A nanobody against a Nitrospirota nucleotidyltransferase domain protein

The target is a nucleotidyltransferase domain-containing protein from a Nitrospirota bacterium, and the sequence used here may be just one domain of it.

Target sequence: MYDKILSMKERILKVFEDFPEVLFAYLFGSVSEGISGPLSDLDIAIYMKPYSGERYIKLHTALCRILRRSDIDLLVLNRTRNLILIEEIFRKGQLIYDKEPGFRIEYEVKMIHRAIDFRTQRKAVMGI

Starting nanobody: EVQLVESGGGLVQAGGSLRLSCVASGITISNALLAWYRQPPGNERDWVATIRGETTSYADSVKGRFTVSRDNAKNTLYLQMNSLEPEDTATYYCWDVYRDIWGQGTLVTVSS

Predicted structure:
């Protein structure tokens, strides 16, 4: 049996087979927007439940190994407080993995609603 | 111009049914991330249901009683509400999530 040459997306998905706590994932940033060069960082956002710092490090290491790069930025959506970035990922990012479709669309709706409320509340406080 | 218009609200007795409609214009809703929210009197808007493509999700309080669906030919989102309870009394809104466009709402009143 021989292994086929896998695309970057297929390689990422192969890693996720060993990490069942990853429920869905996006590419974002310059790679997702189609403006990446050879030296651009690879930005990956995941929803990880349960979260474990040990499992996060193992996942990041496995992604670096299978993609043969050290410049992977791995964001955990359910651990970050940056609502503006999360909203941007949902609006502009590329969904690459989703094993919980109903939960994912629910999560997107709720987080986008929170992000809009945050921007509205910030504008009211700042007078802009 | 993108516009969402809800209709179908009204007064209904507990145990009854209503179907709400949300007609979209200026966009095609087949690819949209759409949600129903409701605002009970004196309270904040609460999420009810969401749909994208054939995928749906529901708040626990309405699961099994409410069904969200879409008719692409009519460019219309529906909310079928069965076994209505007084606690379902609210103004119901549809929302195009990515475009951040809300309808004006339709009032549903469920009497005892």
């Amino acid at each position: 049996m021989y292994d086929k040459i896998l695309s970057m997306k297929e390689r990422i998905l192969k890693v996720f087979e060993d990490f069942p706590e990853v429920l869905f994932a996006y590419l974002f940033g310059s790679v997702s927007e189609g403006i990446s060069g050879p030296l651009s960082d690879l930005d990956i956002a995941i929803y990880m439940k349960p979260y474990s710092g040990e499992r996060y490090i193992k996942l990041h290491t496995a992604l670096c190994r299978i993609l043969r790069r050290s410049d992977i930025d791995l964001l955990v959506l359910n651990r970050t407080r940056n609502l503006i970035l999360i909203e941007e990922i949902f609006r502009k990012g590329q969904l690459i993995y989703d094993k919980e479709p109903g939960f994912r669309i629910e999560y997107e709706v709720k987080m986008i609603h929170r992000a809009i409320d945050f921007r509205t509340q910030r504008k009211a406080v700042m007078g802009i | 111009e993108v516009q969402l218009v809800e209709s179908g609200g009204g007064l209904v007795q507990a145990g009854g049914s209503l179907r709400l409609s949300c007609v979209a214009s200026g966009i095609t809703i087949s690819n949209a991330l759409l949600a129903w929210y409701r605002q009970p009197p004196g309270n904040e808007r609460d999420w009810v249901a969401t749909i994208r493509g054939e995928t749906t999700s529901y708040a626990d309080s309405v699961k099994g009683r409410f069904t969200v669906s879409r008719d692409n030919a009519k460019n219309t989102l529906y909310l079928q509400m069965n076994s209505l309870e007084p606690e379902d009394t609210a103004t119901y809104y549809c929302w195009d999530v990515y475009r951040d466009i809300w309808g004006q709402g339709t009032l549903v009143t469920v009497s005892s």

The site is helical, comprising target residues Phe90 and Arg91 and a stretch from Pro101 to Ile116. Hydrophobic Ile105, Val109, Ile112 and Ile116 lie among polar Arg104, Glu106, Glu108, Lys110 and His113. The nanobody meets this surface with its three CDR loops and part of its framework. Numbering is sequential along each chain and follows no antibody scheme.

All structures and outcomes here are computed, with each verdict coming from a prediction of the interface and none from an experiment. Each step makes one mutation in the working design, the best nanobody so far, and is judged against it.

We begin in CDR3 with tyrosine 98 to isoleucine, which is predicted to bind far more weakly. Tyr98 lies against the target's Ile112 and hydrogen bonds to its Glu108 and, through the backbone, its Arg91. With isoleucine, the nanobody cannot be placed reliably. A shorter, branched, nonpolar side chain may suit this partly charged patch poorly. The tyrosine stays.

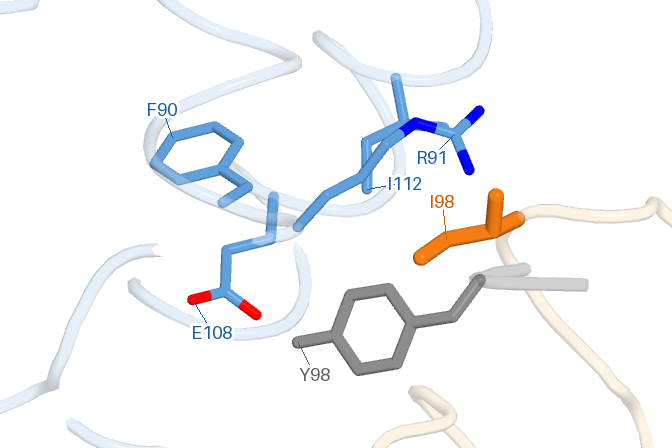
Tyrosine 98 to isoleucine near target Phe90, Arg91, Glu108 and Ile112, with the old side chain gray, the new one orange and target residues blue, as in all close-ups. Only one of the repeated predictions is pictured each time, with dashes for its possible hydrogen bonds; a bond that most other predictions lack is treated as absent in the text.

Next door, arginine 99 to asparagine ranks better. Arg99 only grazes the target's Arg91, and Asn99 has no persistent partner. Elsewhere, the nanobody's Tyr98 gains contact with target Phe90 and its Trp102 with target His113, while its Tyr37 loses a hydrogen bond to that histidine. Removing a positive charge near Arg91 plausibly lets the loop settle more comfortably. Asn99 enters the working design.

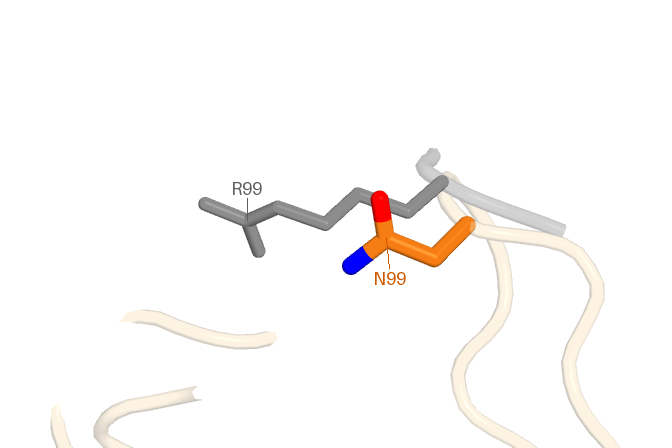
Arginine 99 to asparagine, with no target residue near enough to draw.

In CDR2, isoleucine 51 to phenylalanine makes the modelled interface deteriorate sharply. Ile51 hardly reaches the target's Ile105, yet the variant has no dependable binding arrangement. That faint contact cannot explain the result. This position usually faces into a nanobody's core, where a bulky ring could distort the loop, and we keep the isoleucine.

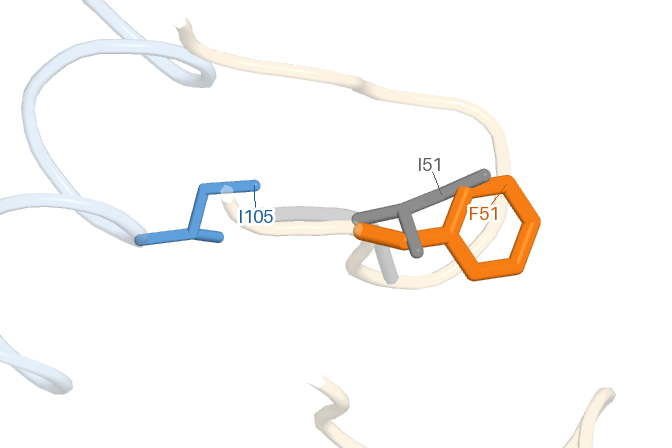
Isoleucine 51 to phenylalanine beside target Ile105, with the variant laid onto the earlier design's pose.

Threonine 56 to valine, also in CDR2, ranks much worse. Both residues just brush the target's Gly102 and Ile105. Farther away, the nanobody's Tyr98 and Trp102 lose their new contacts with target Phe90 and His113, and its Tyr37 regains the bond to His113. Valine has threonine's shape without the hydroxyl, so that group may support the loop, though the local contacts offer no explanation. Thr56 is retained.

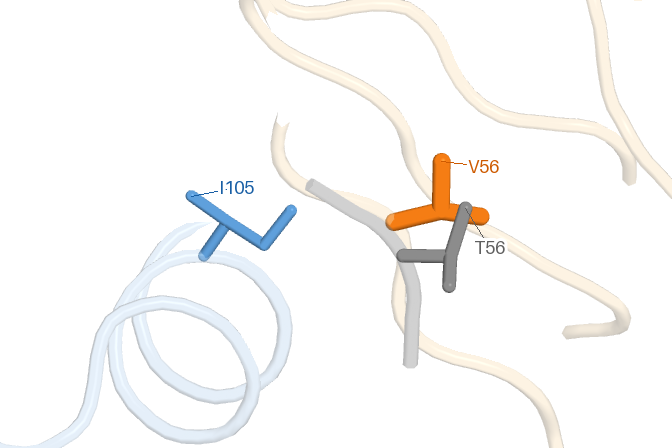
Threonine 56 to valine beside target Ile105.

Back in CDR3, tyrosine 98 to alanine is predicted to bind much worse. In the working design, Tyr98 rests against the target's Phe90, Arg91 and Ile112 and hydrogen bonds to Arg91 and Glu108. The alanine variant yields no trustworthy complex. A methyl group probably leaves too much of this patch uncovered, and Tyr98 remains.

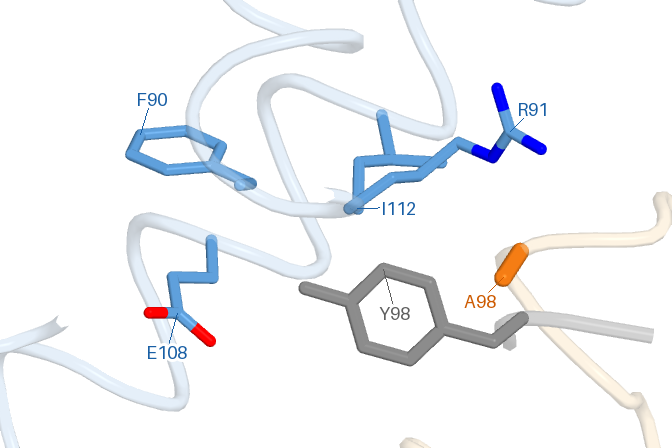
Tyrosine 98 to alanine among target Phe90, Arg91, Glu108 and Ile112.

For tryptophan 95 to tyrosine, the predicted effect is strongly negative. Trp95, in CDR3, spans the target's Val109, Ile112, His113 and Ile116, which lie along one face of a helix. With tyrosine, the nanobody's position becomes uncertain. The smaller, more polar ring likely cannot cover this broad, mostly hydrophobic surface as tryptophan does. We keep Trp95.

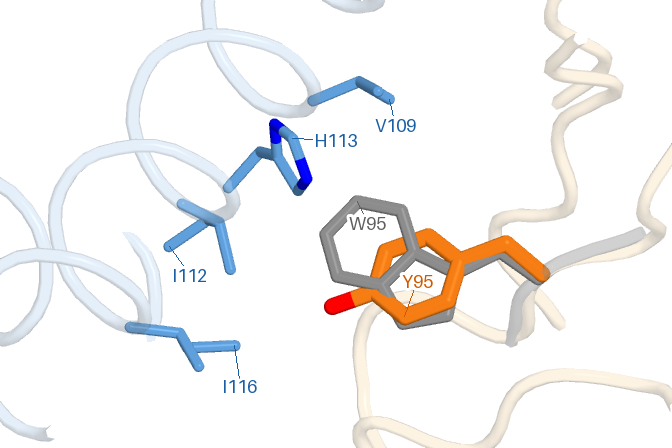
Tryptophan 95 to tyrosine against target Val109, Ile112, His113 and Ile116, with the variant laid onto the earlier design's pose.

Tyrosine 98 to lysine ranks about the same as the working design. Lys98 preserves the backbone hydrogen bond to the target's Arg91 but gives up the tyrosine's other contacts, and the nanobody's Trp102 leaves target His113. Neither the ring nor its bond to Glu108 is therefore indispensable in the model. Unlike isoleucine and alanine, tyrosine and lysine are both long with a polar tip, which may be what this position needs. With nothing gained, Tyr98 stays.

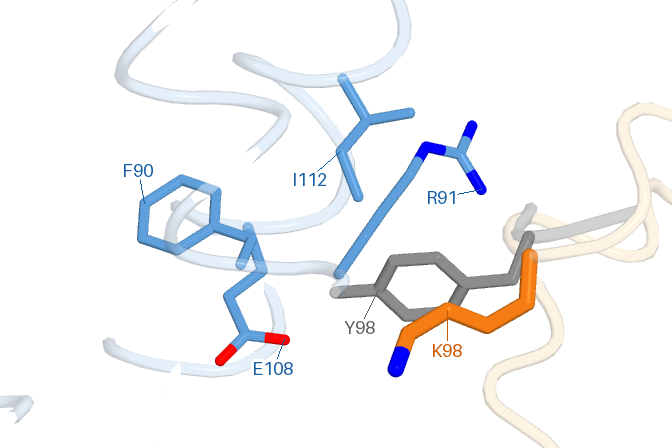
Tyrosine 98 to lysine among target Phe90, Arg91, Glu108 and Ile112.

With serine 57 to valine in CDR2, the nanobody is predicted to bind far more weakly. Ser57 sits against the target's Gly102 and hydrogen bonds to its Glu106, whereas the valine variant has no credible placement. Glycine lets a partner come very close to the helix, so a branched side chain may be too large here. Valine also lacks the hydroxyl, and this step alone cannot separate the two explanations. The serine is kept.

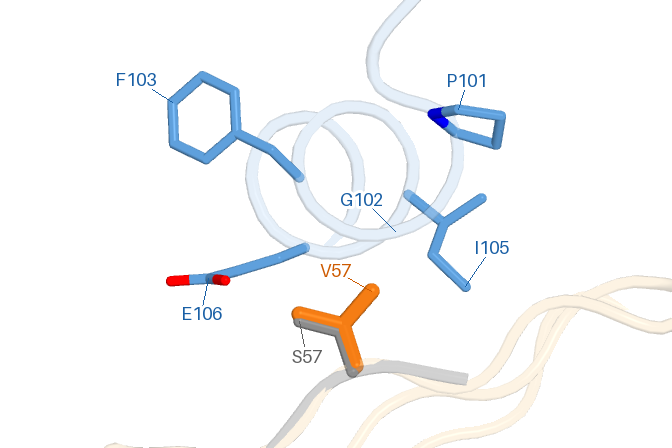
Serine 57 to valine near target Pro101, Gly102, Phe103, Ile105 and Glu106, with the variant laid onto the earlier design's pose.

The modelled interface deteriorates greatly with aspartate 100 to serine, in CDR3. Asp100 lies against the target's Ile116, while Ser100 instead hydrogen bonds to its Arg91, and the nanobody's Trp102 loses contact with target His113. The change of partner suggests that the loop rearranges, perhaps because the aspartate helps hold its shape. A new hydrogen bond does not guarantee a better design, and Asp100 remains.

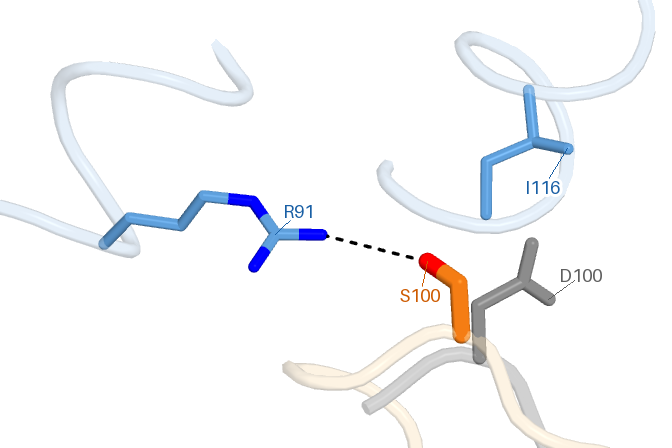
Aspartate 100 to serine, shown with target Arg91 and Ile116.

Arginine 52 to isoleucine, in CDR2, ranks far worse. Arg52 skims the target's Ile105 and Glu108, but Ile52 finds no lasting contact. The nanobody's Leu33 also loses target Ile105, its Ser57 loses the bond to Glu106, and its Trp102 loses His113. Such scattered losses suggest that the whole binder shifts, possibly because a branched hydrophobic residue is unsuited to this polar edge. The mutation is dropped.

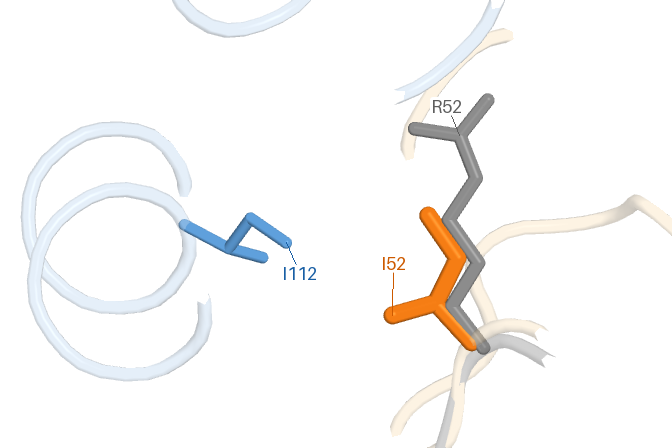
Arginine 52 to isoleucine with target Ile112, showing the old binder laid onto the new pose.

Threonine 50 to tyrosine has a large negative predicted effect. Thr50, in CDR2, nestles against the target's Ile105 and Val109, and with tyrosine no convincing complex emerges. The threonine seems to fill a tight space in the middle of the interface, where an aromatic ring would push the proteins apart. Thr50 stays.

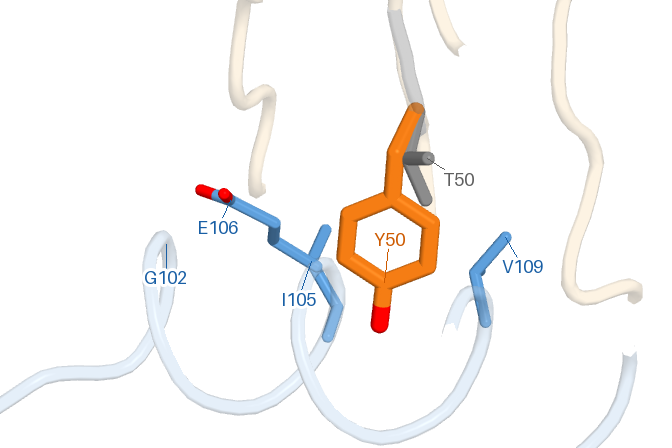
Threonine 50 to tyrosine near target Gly102, Ile105, Glu106 and Val109, with the variant laid onto the earlier design's pose.

Returning to position 52, arginine 52 to glutamine is predicted to bind more tightly. Where arginine makes only glancing contacts, Gln52 hydrogen bonds to the target's Arg104 and settles against its Ile105. In the starting model, the nanobody's Arg52 lies close to Arg104, an unfavorable pairing of like charges. Isoleucine also removes that charge and fares badly, so the benefit probably requires glutamine's flexible reach and polar amide as well. Gln52 joins Asn99 in the working design.

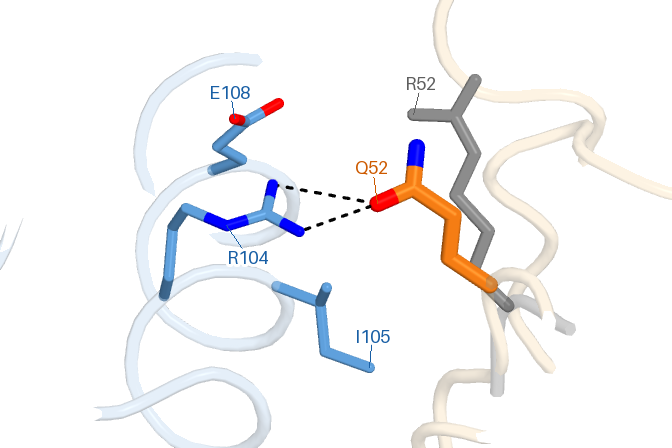
Arginine 52 to glutamine beside target Arg104, Ile105 and Glu108.

Threonine 55 to valine leaves the ranking essentially unchanged. Both residues lie against the target's Pro101 and Ile105. These partners are nonpolar, so shape appears to matter more than the hydroxyl at this CDR2 position, although the same swap is costly at neighboring position 56. The working design keeps Thr55.

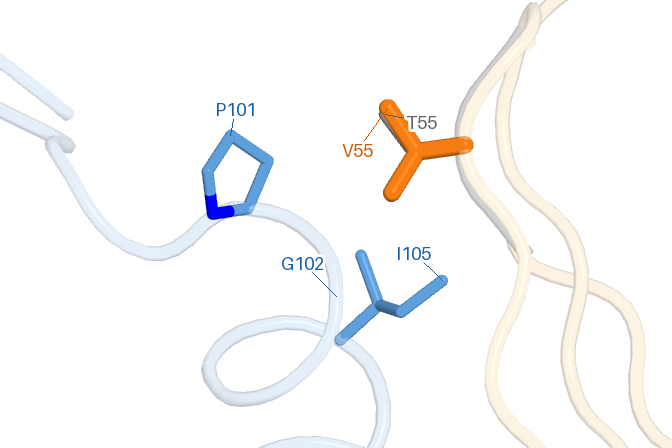
Threonine 55 to valine near target Pro101, Gly102 and Ile105.

In CDR1, leucine 33 to glutamate is predicted to bind far worse. Leu33 covers the target's Ile105 and Val109, and the glutamate variant cannot be positioned with any certainty. Burying a negative charge on hydrophobic residues is probably costly, especially with the target's Glu108 nearby. Leu33 is retained.

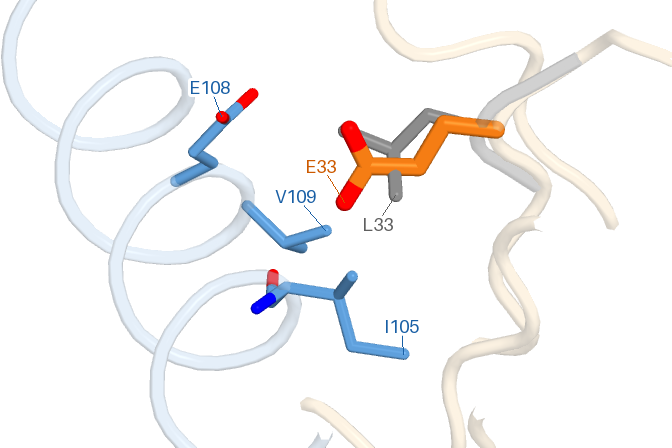
Leucine 33 to glutamate near target Ile105, Glu108 and Val109, with the variant laid onto the earlier design's pose.

For serine 57 to alanine, the predicted effect is roughly neutral. Ser57 now touches the target's Gly102 and Ile105 and hydrogen bonds to its Glu106, while Ala57 keeps only the Ile105 contact. Since that bond can go at little cost, valine's poor result more likely reflects bulk than the missing hydroxyl. Ser57 stays in place.

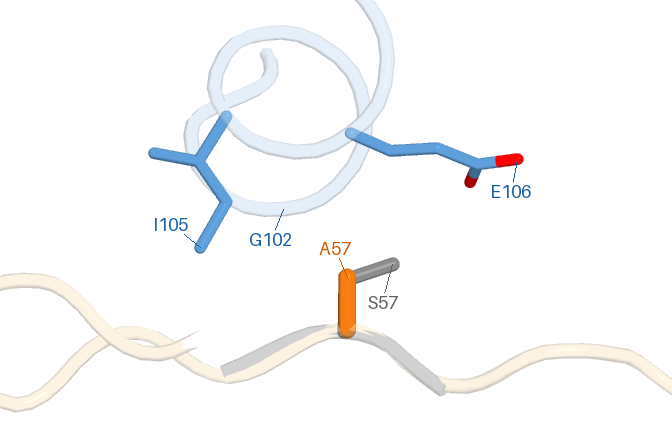
Serine 57 to alanine beside target Gly102, Ile105 and Glu106.

Glutamate 54 to aspartate ranks level with the working design. Neither residue makes sustained contact with the target, so shortening this CDR2 side chain while keeping its charge presumably changes little at the interface. Glu54 is kept.

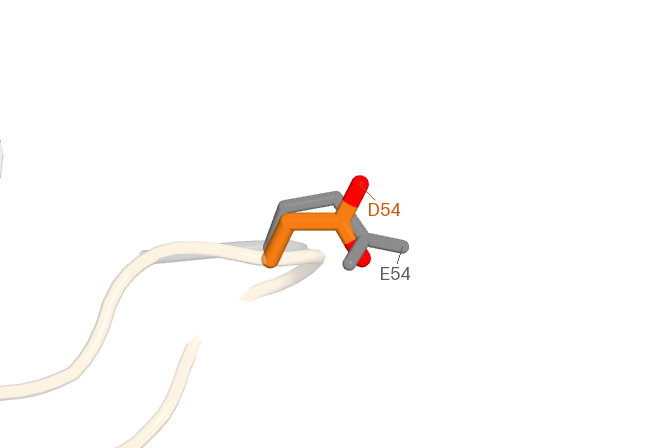
Glutamate 54 to aspartate, with no target residue within drawing range.

The best design overall carries two mutations, arginine 99 to asparagine and arginine 52 to glutamine. It ranks better than the starting nanobody, and its interface is modelled with confidence.

Final nanobody: EVQLVESGGGLVQAGGSLRLSCVASGITISNALLAWYRQPPGNERDWVATIQGETTSYADSVKGRFTVSRDNAKNTLYLQMNSLEPEDTATYYCWDVYNDIWGQGTLVTVSS

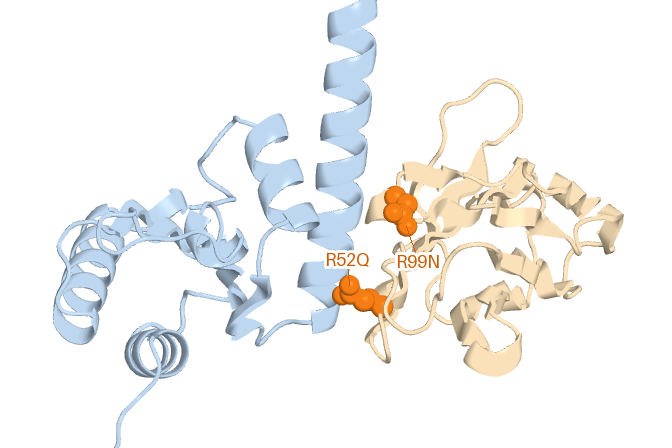
The whole final complex, with the target pale blue, the nanobody pale orange and the side chains that differ from the start as orange spheres.

For this target, the predictions favor close hydrophobic coverage of the helix face formed by Ile105, Val109, Ile112 and Ile116. The nanobody supplies it with broad Trp95, nonpolar Leu33 and compact Thr50. Its Val97 and framework residues Tyr37, Trp47 and Trp102 also contact the helix, though none is tested by mutation.

Around that center, the predictions favor a small residue such as serine or alanine at nanobody position 57, threonine or valine at 55, and a long, polar-tipped residue such as tyrosine or lysine at 98. Neutral amides do better than arginine at 52 and 99, near the target's Arg104 and Arg91. Ile51, Thr56 and Asp100 are best kept despite their modest contacts. The changes to avoid, as modelled, are extra bulk at 50, 51 or 57, a negative charge at 33, a smaller ring at 95, and short or branched nonpolar side chains in place of the long polar ones at 52 and 98.